# Side-chain changes in a minibinder against alkylmercury lyase

The target was an alkylmercury lyase from Mycobacteriales, possibly a single domain of the protein. Its binding site consisted mainly of loops, bordered by helix and strand residues.

Target sequence: MMNLEILYVPGCPNAAVLDQRLRRAATGQPMELHIAHRVVEDVDRARVTGMAGSPTLLVDGRDPFAIPGQAPSLSCRLYPREDGGLDGAPSVAVLHEALFPLAARS

The binder, 82 residues long, faced this site with its second and third helices.

Starting sequence: SEAALDAADGPTPEGRRRRMRRRMIRMLEPLIIPAQIIIDFLVDQLANNPSLSPEKRRRYRRMLKIMQRINFGLMEMLRALQ

Computed backbone of the complex, before any changes:
């Protein structure tokens, strides 16, 4: 069982995109996913939960895309596209690596 | 370059469509960061400025909701174009 949390601001369409991509990234894996959606509306909640823009993914309580100096944020979180542009959620391939990293065993 | 891609696409309907798509991305993408800056300003004021009057606080909350809709809408349009 893997516990996933999608932190998002009300009205953010990318929470659903992230959910869809997570399910696609886990296709063919025996691991069962539990995906919770958590609404974050203010900066104090963003600080406590670790939301760094909407949506933020937590994998068993940790943000796999966290960077040093990351700040709480209620705006759109930007993820790189594989072609160099901007996206509102990580790609399926990037999510797959975050969920099932080989590097975590070394 | 964008000019090279525009030239390479030629005058066909398909080429004009790709050129128009690239132009729309070029116009929309630079708006993402300014929208986030405004959102960050409003959030900071609402969280950290004790001098805000109740009227200004209500106004900033409304502005924040509008700016968030704009910010997310821009990302949706960019995703649809790409």
């Amino acid at each position: 069982m893997m516990n996933l949390e999608i932190l998002y601001v009300p009205g953010c369409p990318n929470a659903a995109v992230l959910d869809q991509r997570l399910r696609r990234a886990a296709t063919g894996q025996p691991m069962e996913l539990h995906i919770a959606h958590r609404v974050v509306e203010d900066v104090d909640r963003a600080r406590v939960t670790g939301m760094a823009g909407s949506p933020t993914l937590l994998v068993d309580g940790r943000d796999p895309f966290a960077i040093p100096g990351q700040a709480p944020s209620l705006s759109c979180r930007l993820y790189p596209r594989e072609d160099g542009g901007l996206d509102g959620a990580p790609s399926v391939a990037v999510l797959h690596e975050a969920l099932f990293p080989l590097a975590a065993r070394s | 370059s964008e000019a090279a891609l525009d030239a390479a696409d030629g005058p066909t309907p398909e080429g004009r469509r790709r050129r128009m798509r690239r132009r729309m991305i070029r116009m929309l993408e630079p708006l993402i960061i300014p929208a986030q800056i405004i959102i960050d300003f409003l959030v900071d004021q609402l969280a950290n400025n004790p001098s805000l009057s109740p009227e200004k606080r209500r106004r900033y909350r409304r502005m924040l909701k509008i700016m968030q809709r704009i910010n997310f809408g821009l990302m949706e349009m960019l995703r649809a174009l790409q």

All structures and outcomes described here were computed, and none was measured. Each round applied several changes to the running best, and they were carried forward only if the variant scored above it.

## Round 1: D40L and V43M

In binder helix 2, D40 grazed target S73 and S75, while V43 rested against the target's V43 and L74. With D40L and V43M, predicted affinity decreased sharply. No reliable binding pose emerged, perhaps because methionine crowded a space suited to valine, or because leucine could not hydrogen-bond to the serines.

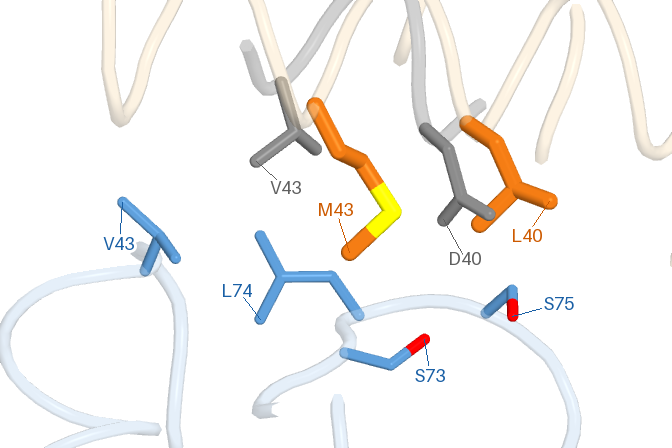
D40L and V43M overlaid on the earlier pose near target V43, S73, L74 and S75, with old side chains gray, new ones orange and target residues blue. The close-ups each come from a single predicted structure, whose polar contacts are dashed; only those that persist from model to model count as bonds in the text.

## Round 2: L5E, N71Q and F72I

Binder L5, in helix 1, had no persistent target contact. In helix 3, N71 hydrogen-bonded to the target's C76 backbone, and F72 covered target V9, C12, P13, S54, S75 and C76. The variant carrying L5E, N71Q and F72I scored level with the running best. Q71 kept the bond, while I72 met only target G11 and P13, suggesting that the aromatic ring was dispensable.

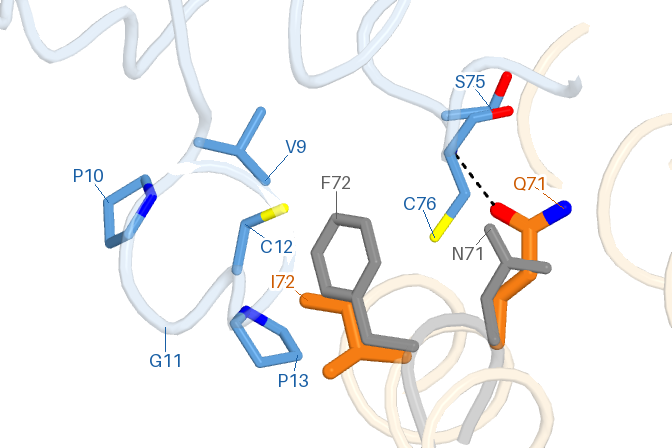
F72I and N71Q beside target G11, P13 and C76.

## Round 3: Q36S and M75W

Q36S replaced a helix 2 glutamine that touched target S75 and L78 and bonded to the C76 backbone. M75W replaced a helix 3 methionine lying against target C76, L78, L86 and D87. Predicted affinity increased, making this the running best. S36 made little contact, but W75 reached target N14 and G88, and binder E29 gained a salt bridge to target R81. These additions may have outweighed the lost hydrogen bonds to target C76.

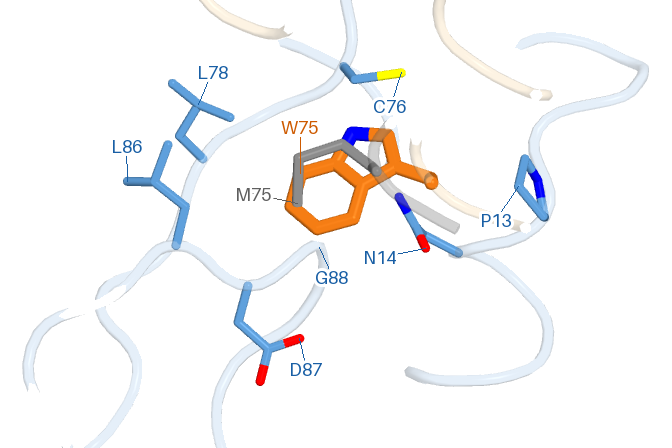
M75W among target N14, C76, L86, D87 and G88.

## Round 4: I32W and F72N

Before I32W and F72N, binder I32 in helix 2 brushed target L78, and F72 covered target V9, G11 to P13, and C76. The variant scored far below the running best and could not be placed reliably. Asparagine may have been too short to span that patch, or tryptophan too bulky for its position.

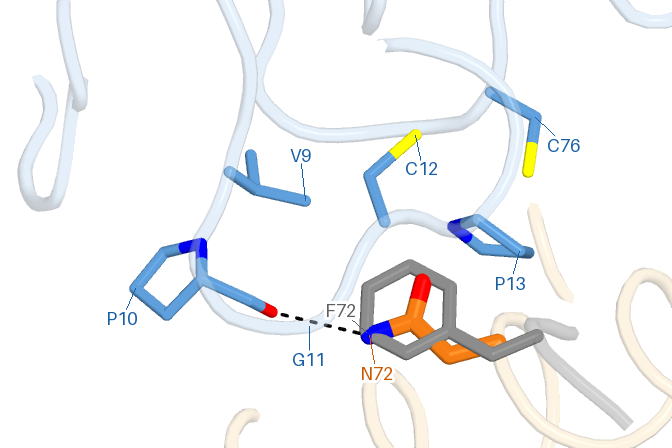
F72N facing target V9 to P13 and C76.

## Round 5: E29K, I39M and R79M

Binder E29 paired with target R81 and bonded to the L86 backbone, I39 leaned on target S75, and R79 in helix 3 bonded to target N14 and touched V17. E29K, I39M and R79M brought a large decrease in predicted affinity, leaving no trustworthy pose. Lysine plausibly repelled target R81, and methionine could not reproduce arginine's hydrogen bond.

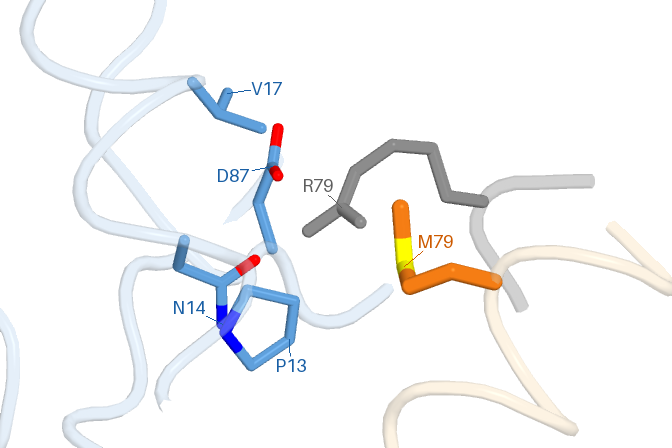
R79M near target N14 and V17.

## Round 6: I25L, I39V and R79K

I25L, I39V and R79K altered binder residues that respectively grazed target R81, touched S75, and engaged N14 and V17. The result scored far below the running best, with its placement unresolved. Although lysine kept the charge, it may have lacked arginine's reach and hydrogen-bonding geometry.

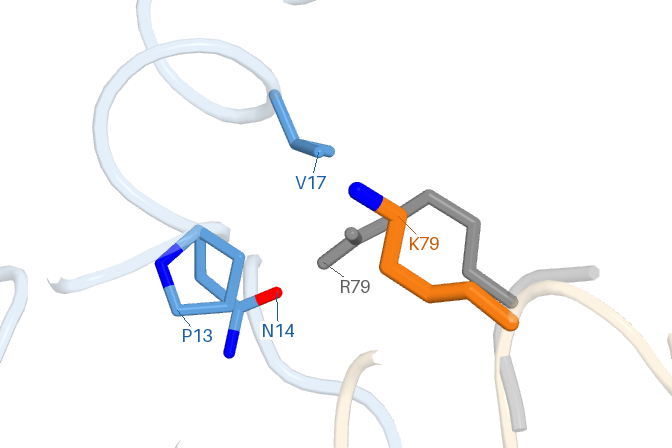
R79K beside target P13, N14 and V17.

## Round 7: S36Q and R79P

Binder S36 only skimmed target S75 and C76, whereas R79 bonded to target N14. Predicted affinity decreased with S36Q and R79P. Q36 recovered its bond to the target's C76 backbone, but P79 made no lasting contact, and binder E29 lost its salt bridge. Proline, which lacks a backbone NH, may also have disturbed the end of helix 3.

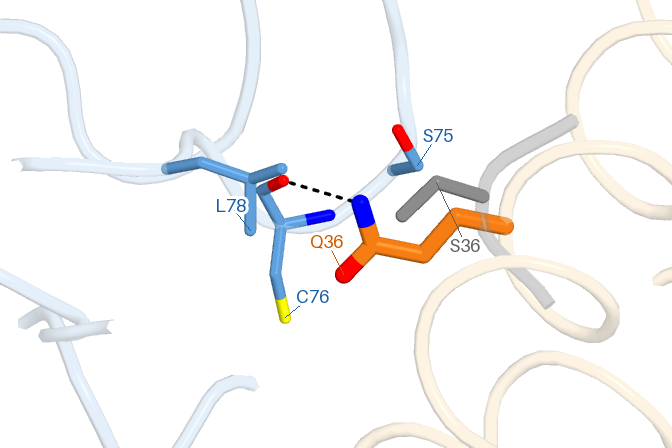
S36Q beside target S75, C76 and L78.

## Round 8: I33L, Q68L and Q82E

Binder I33 touched target L86, Q68 lay loosely by target V9 and L74, and the terminal Q82 brushed target R81. I33L, Q68L and Q82E left predicted affinity essentially unchanged. L68 settled against target L74, a gain possibly offset by L33 leaving target L86 and by E82 approaching the similarly charged target D87.

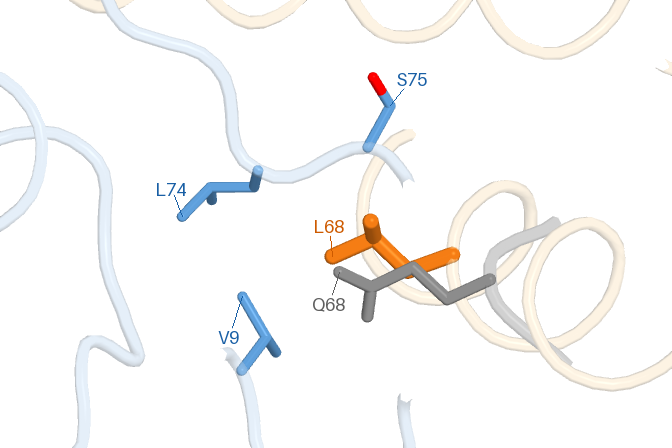
Q68L near target V9, L74 and S75.

## Round 9: D40H, A47V and Q82W

In the running best, D40 hydrogen-bonded to target S73, A47 touched target V43, and Q82 grazed target R81. After D40H, A47V and Q82W, predicted affinity decreased steeply. Losing the serine bond was one possible cause, but no dependable pose was available to check it.

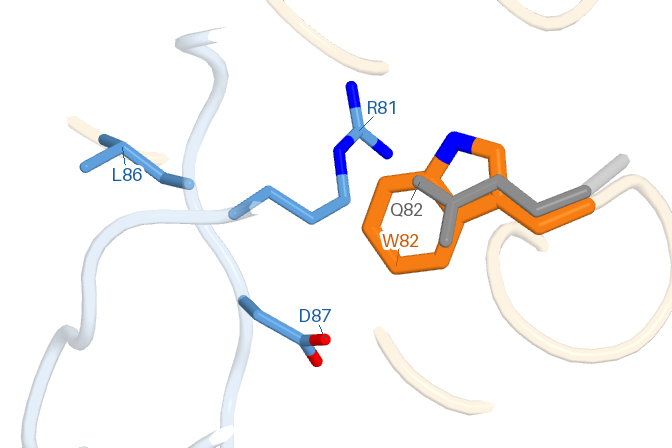
Q82W near target R81, L86 and D87.

## Round 10: D40N, F72S and W75Q

D40N altered the binder's partner for target S73, while F72S and W75Q replaced rings lying around target P13, C76 and L86. This variant scored far below the running best and had no settled pose. Exchanging both rings for smaller polar groups probably removed too much buried surface.

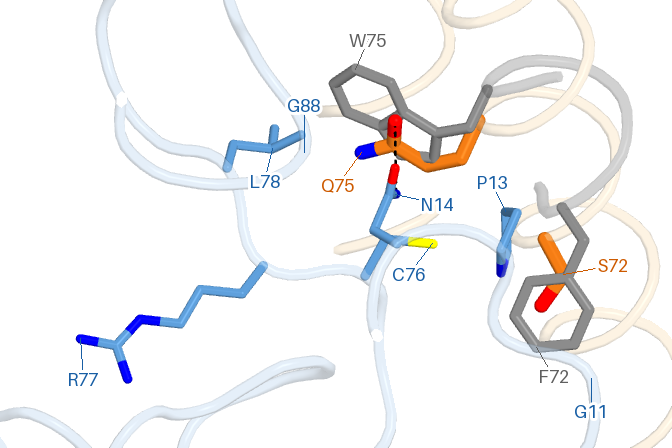
W75Q and F72S around target P13, N14 and C76.

## Round 11: I39L, R79P and Q82R

Binder I39 met target S75, R79 engaged target N14 and V17, and Q82 skimmed target R81. Predicted affinity decreased greatly under I39L, R79P and Q82R, and the binding arrangement became uncertain. Proline again removed a hydrogen-bond donor, and R82 may have repelled target R81.

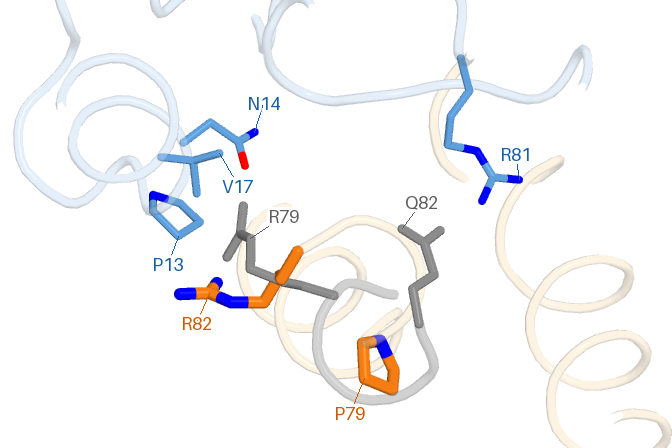
Q82R and R79P overlaid on the earlier pose near target N14, V17 and R81.

## Round 12: A47L and W75M

A47L enlarged a helix 2 residue touching only target V43, and W75M replaced the ring contacting target N14, C76 and L86 to G88. The pair scored above the running best and was carried forward. L47 reached target V43, R47 and P72, M75 met target P13, C76 and D87, and binder N71 regained its bond to the target's C76 backbone. Leucine's wider packing probably helped, although neither change was tested alone.

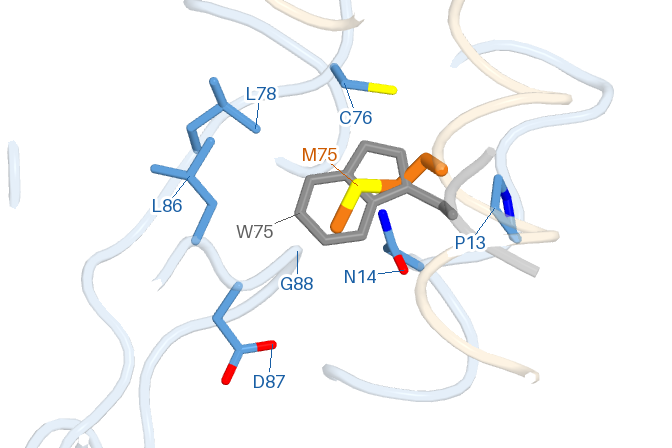
W75M among target P13, N14, C76 and D87.

## Round 13: V43W, N71K and M75F

Binder V43 sat against target V43 and L74, N71 bonded to target C76, and M75 touched target P13, C76 and D87. A large decrease in predicted affinity followed V43W, N71K and M75F, with no credible pose. The rigid rings may have crowded the interface, and lysine may have put a charge where a neutral amide fitted.

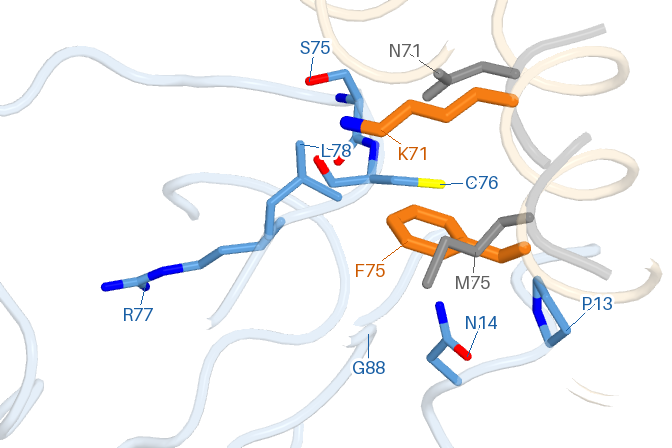
M75F and N71K overlaid on the earlier pose near target P13, C76 and L78.

## Round 14: S36Q, F72Q and E76R

Binder S36 grazed target S75 and C76, F72 covered the patch around target C12 and C76, and E76 touched target P13. With S36Q, F72Q and E76R, predicted affinity increased, and all three were kept. Each new side chain hydrogen-bonded to the target backbone: Q36 to C76, Q72 to P10 and R76 to G11. Loops often leave backbone groups unpaired, which may explain why long polar side chains suited this surface.

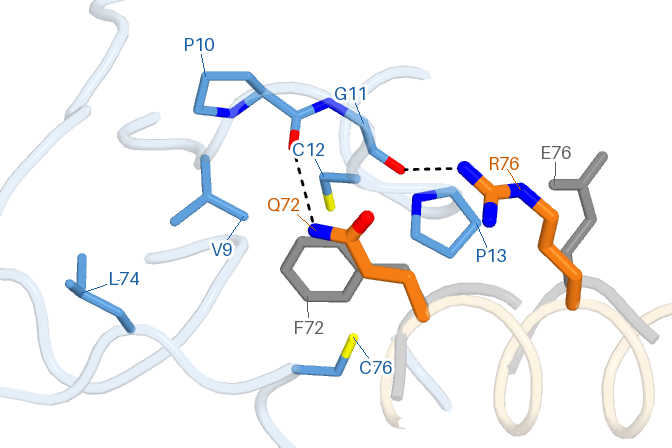
F72Q and E76R beside target P10, G11 and P13.

## Round 15: P30T and I32M

In binder helix 2, P30 had no stable target contact and I32 rested on target L78. The variant with P30T and I32M scored above the running best and replaced it. M32 still met target L78, T30 stayed out of contact, and binder M75 now touched target P13, N14 and G88. The contacts offered no clear explanation, though removing proline may have steadied the helix.

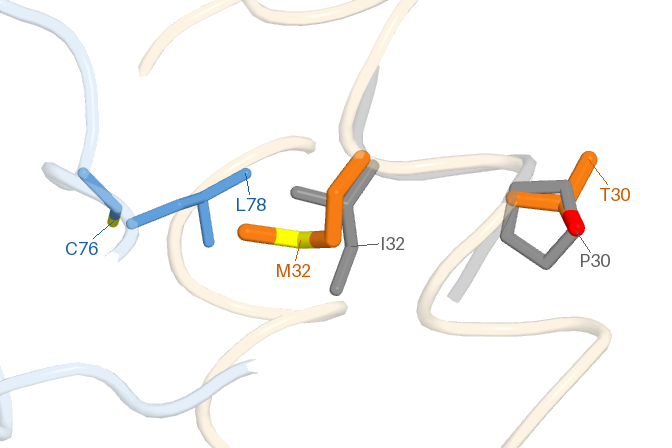
I32M and P30T with target C76 and L78.

## Round 16: I39V and L47V

I39V shortened a binder residue lying on target L74 and S75, and L47V shortened one spanning target V43, R47 and P72. Predicted affinity decreased. V39 retained its partners, but V47 reached only target V43, pointing to lost packing there as the likelier cause.

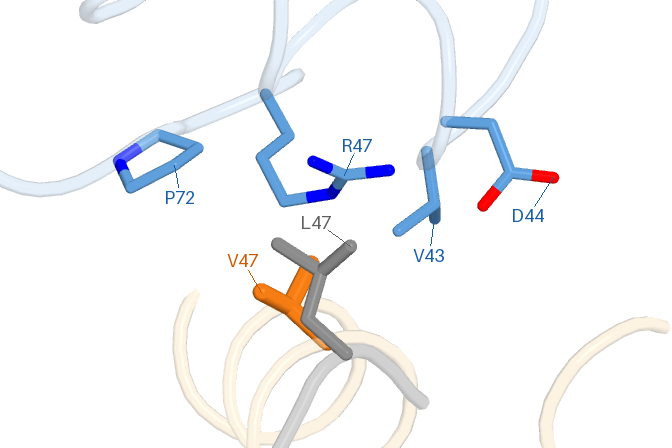
L47V near target V43, R47 and P72.

## What the predictions favored

The overall best came from round 15. It scored far above the start, from which it differed by P30T, I32M, A47L, F72Q and E76R.

Final sequence: SEAALDAADGPTPEGRRRRMRRRMIRMLETLMIPAQIIIDFLVDQLLNNPSLSPEKRRRYRRMLKIMQRINQGLMRMLRALQ

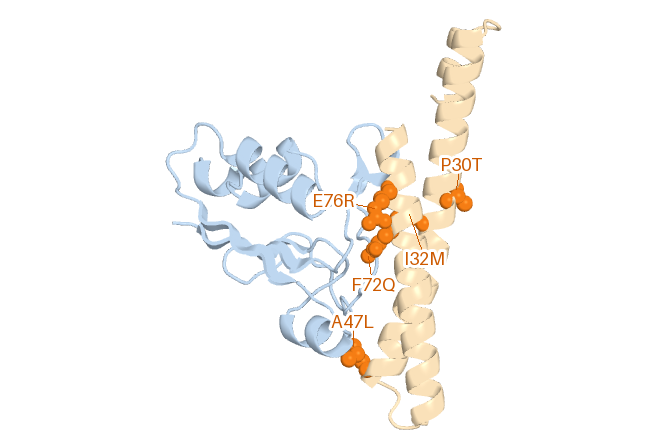
The final complex, with the target pale blue, the binder pale orange and side chains differing from the start as orange spheres.

The predictions favored polar side chains able to reach the target's backbone. Binder Q36 and N71 bonded to target C76, Q68 to target L74, Q72 to target P10, R76 to target G11, and E29 to target L86. Binder D40 and R79 added hydrogen bonds to target S73 and N14.

Aliphatic side chains supplied much of the packing: binder M32 on target L78, binder I39 and V43 around target L74, and binder L46 and L47 on target V43. Position 47 fared best with leucine, and position 75 accepted methionine or tryptophan.

The predictions disfavored every variant that replaced binder I39, D40 or R79, enlarged binder V43, put lysine at 29 or 71, or shortened 72 to asparagine or serine. Because changes always came in groups, these preferences remained inferences about the individual positions.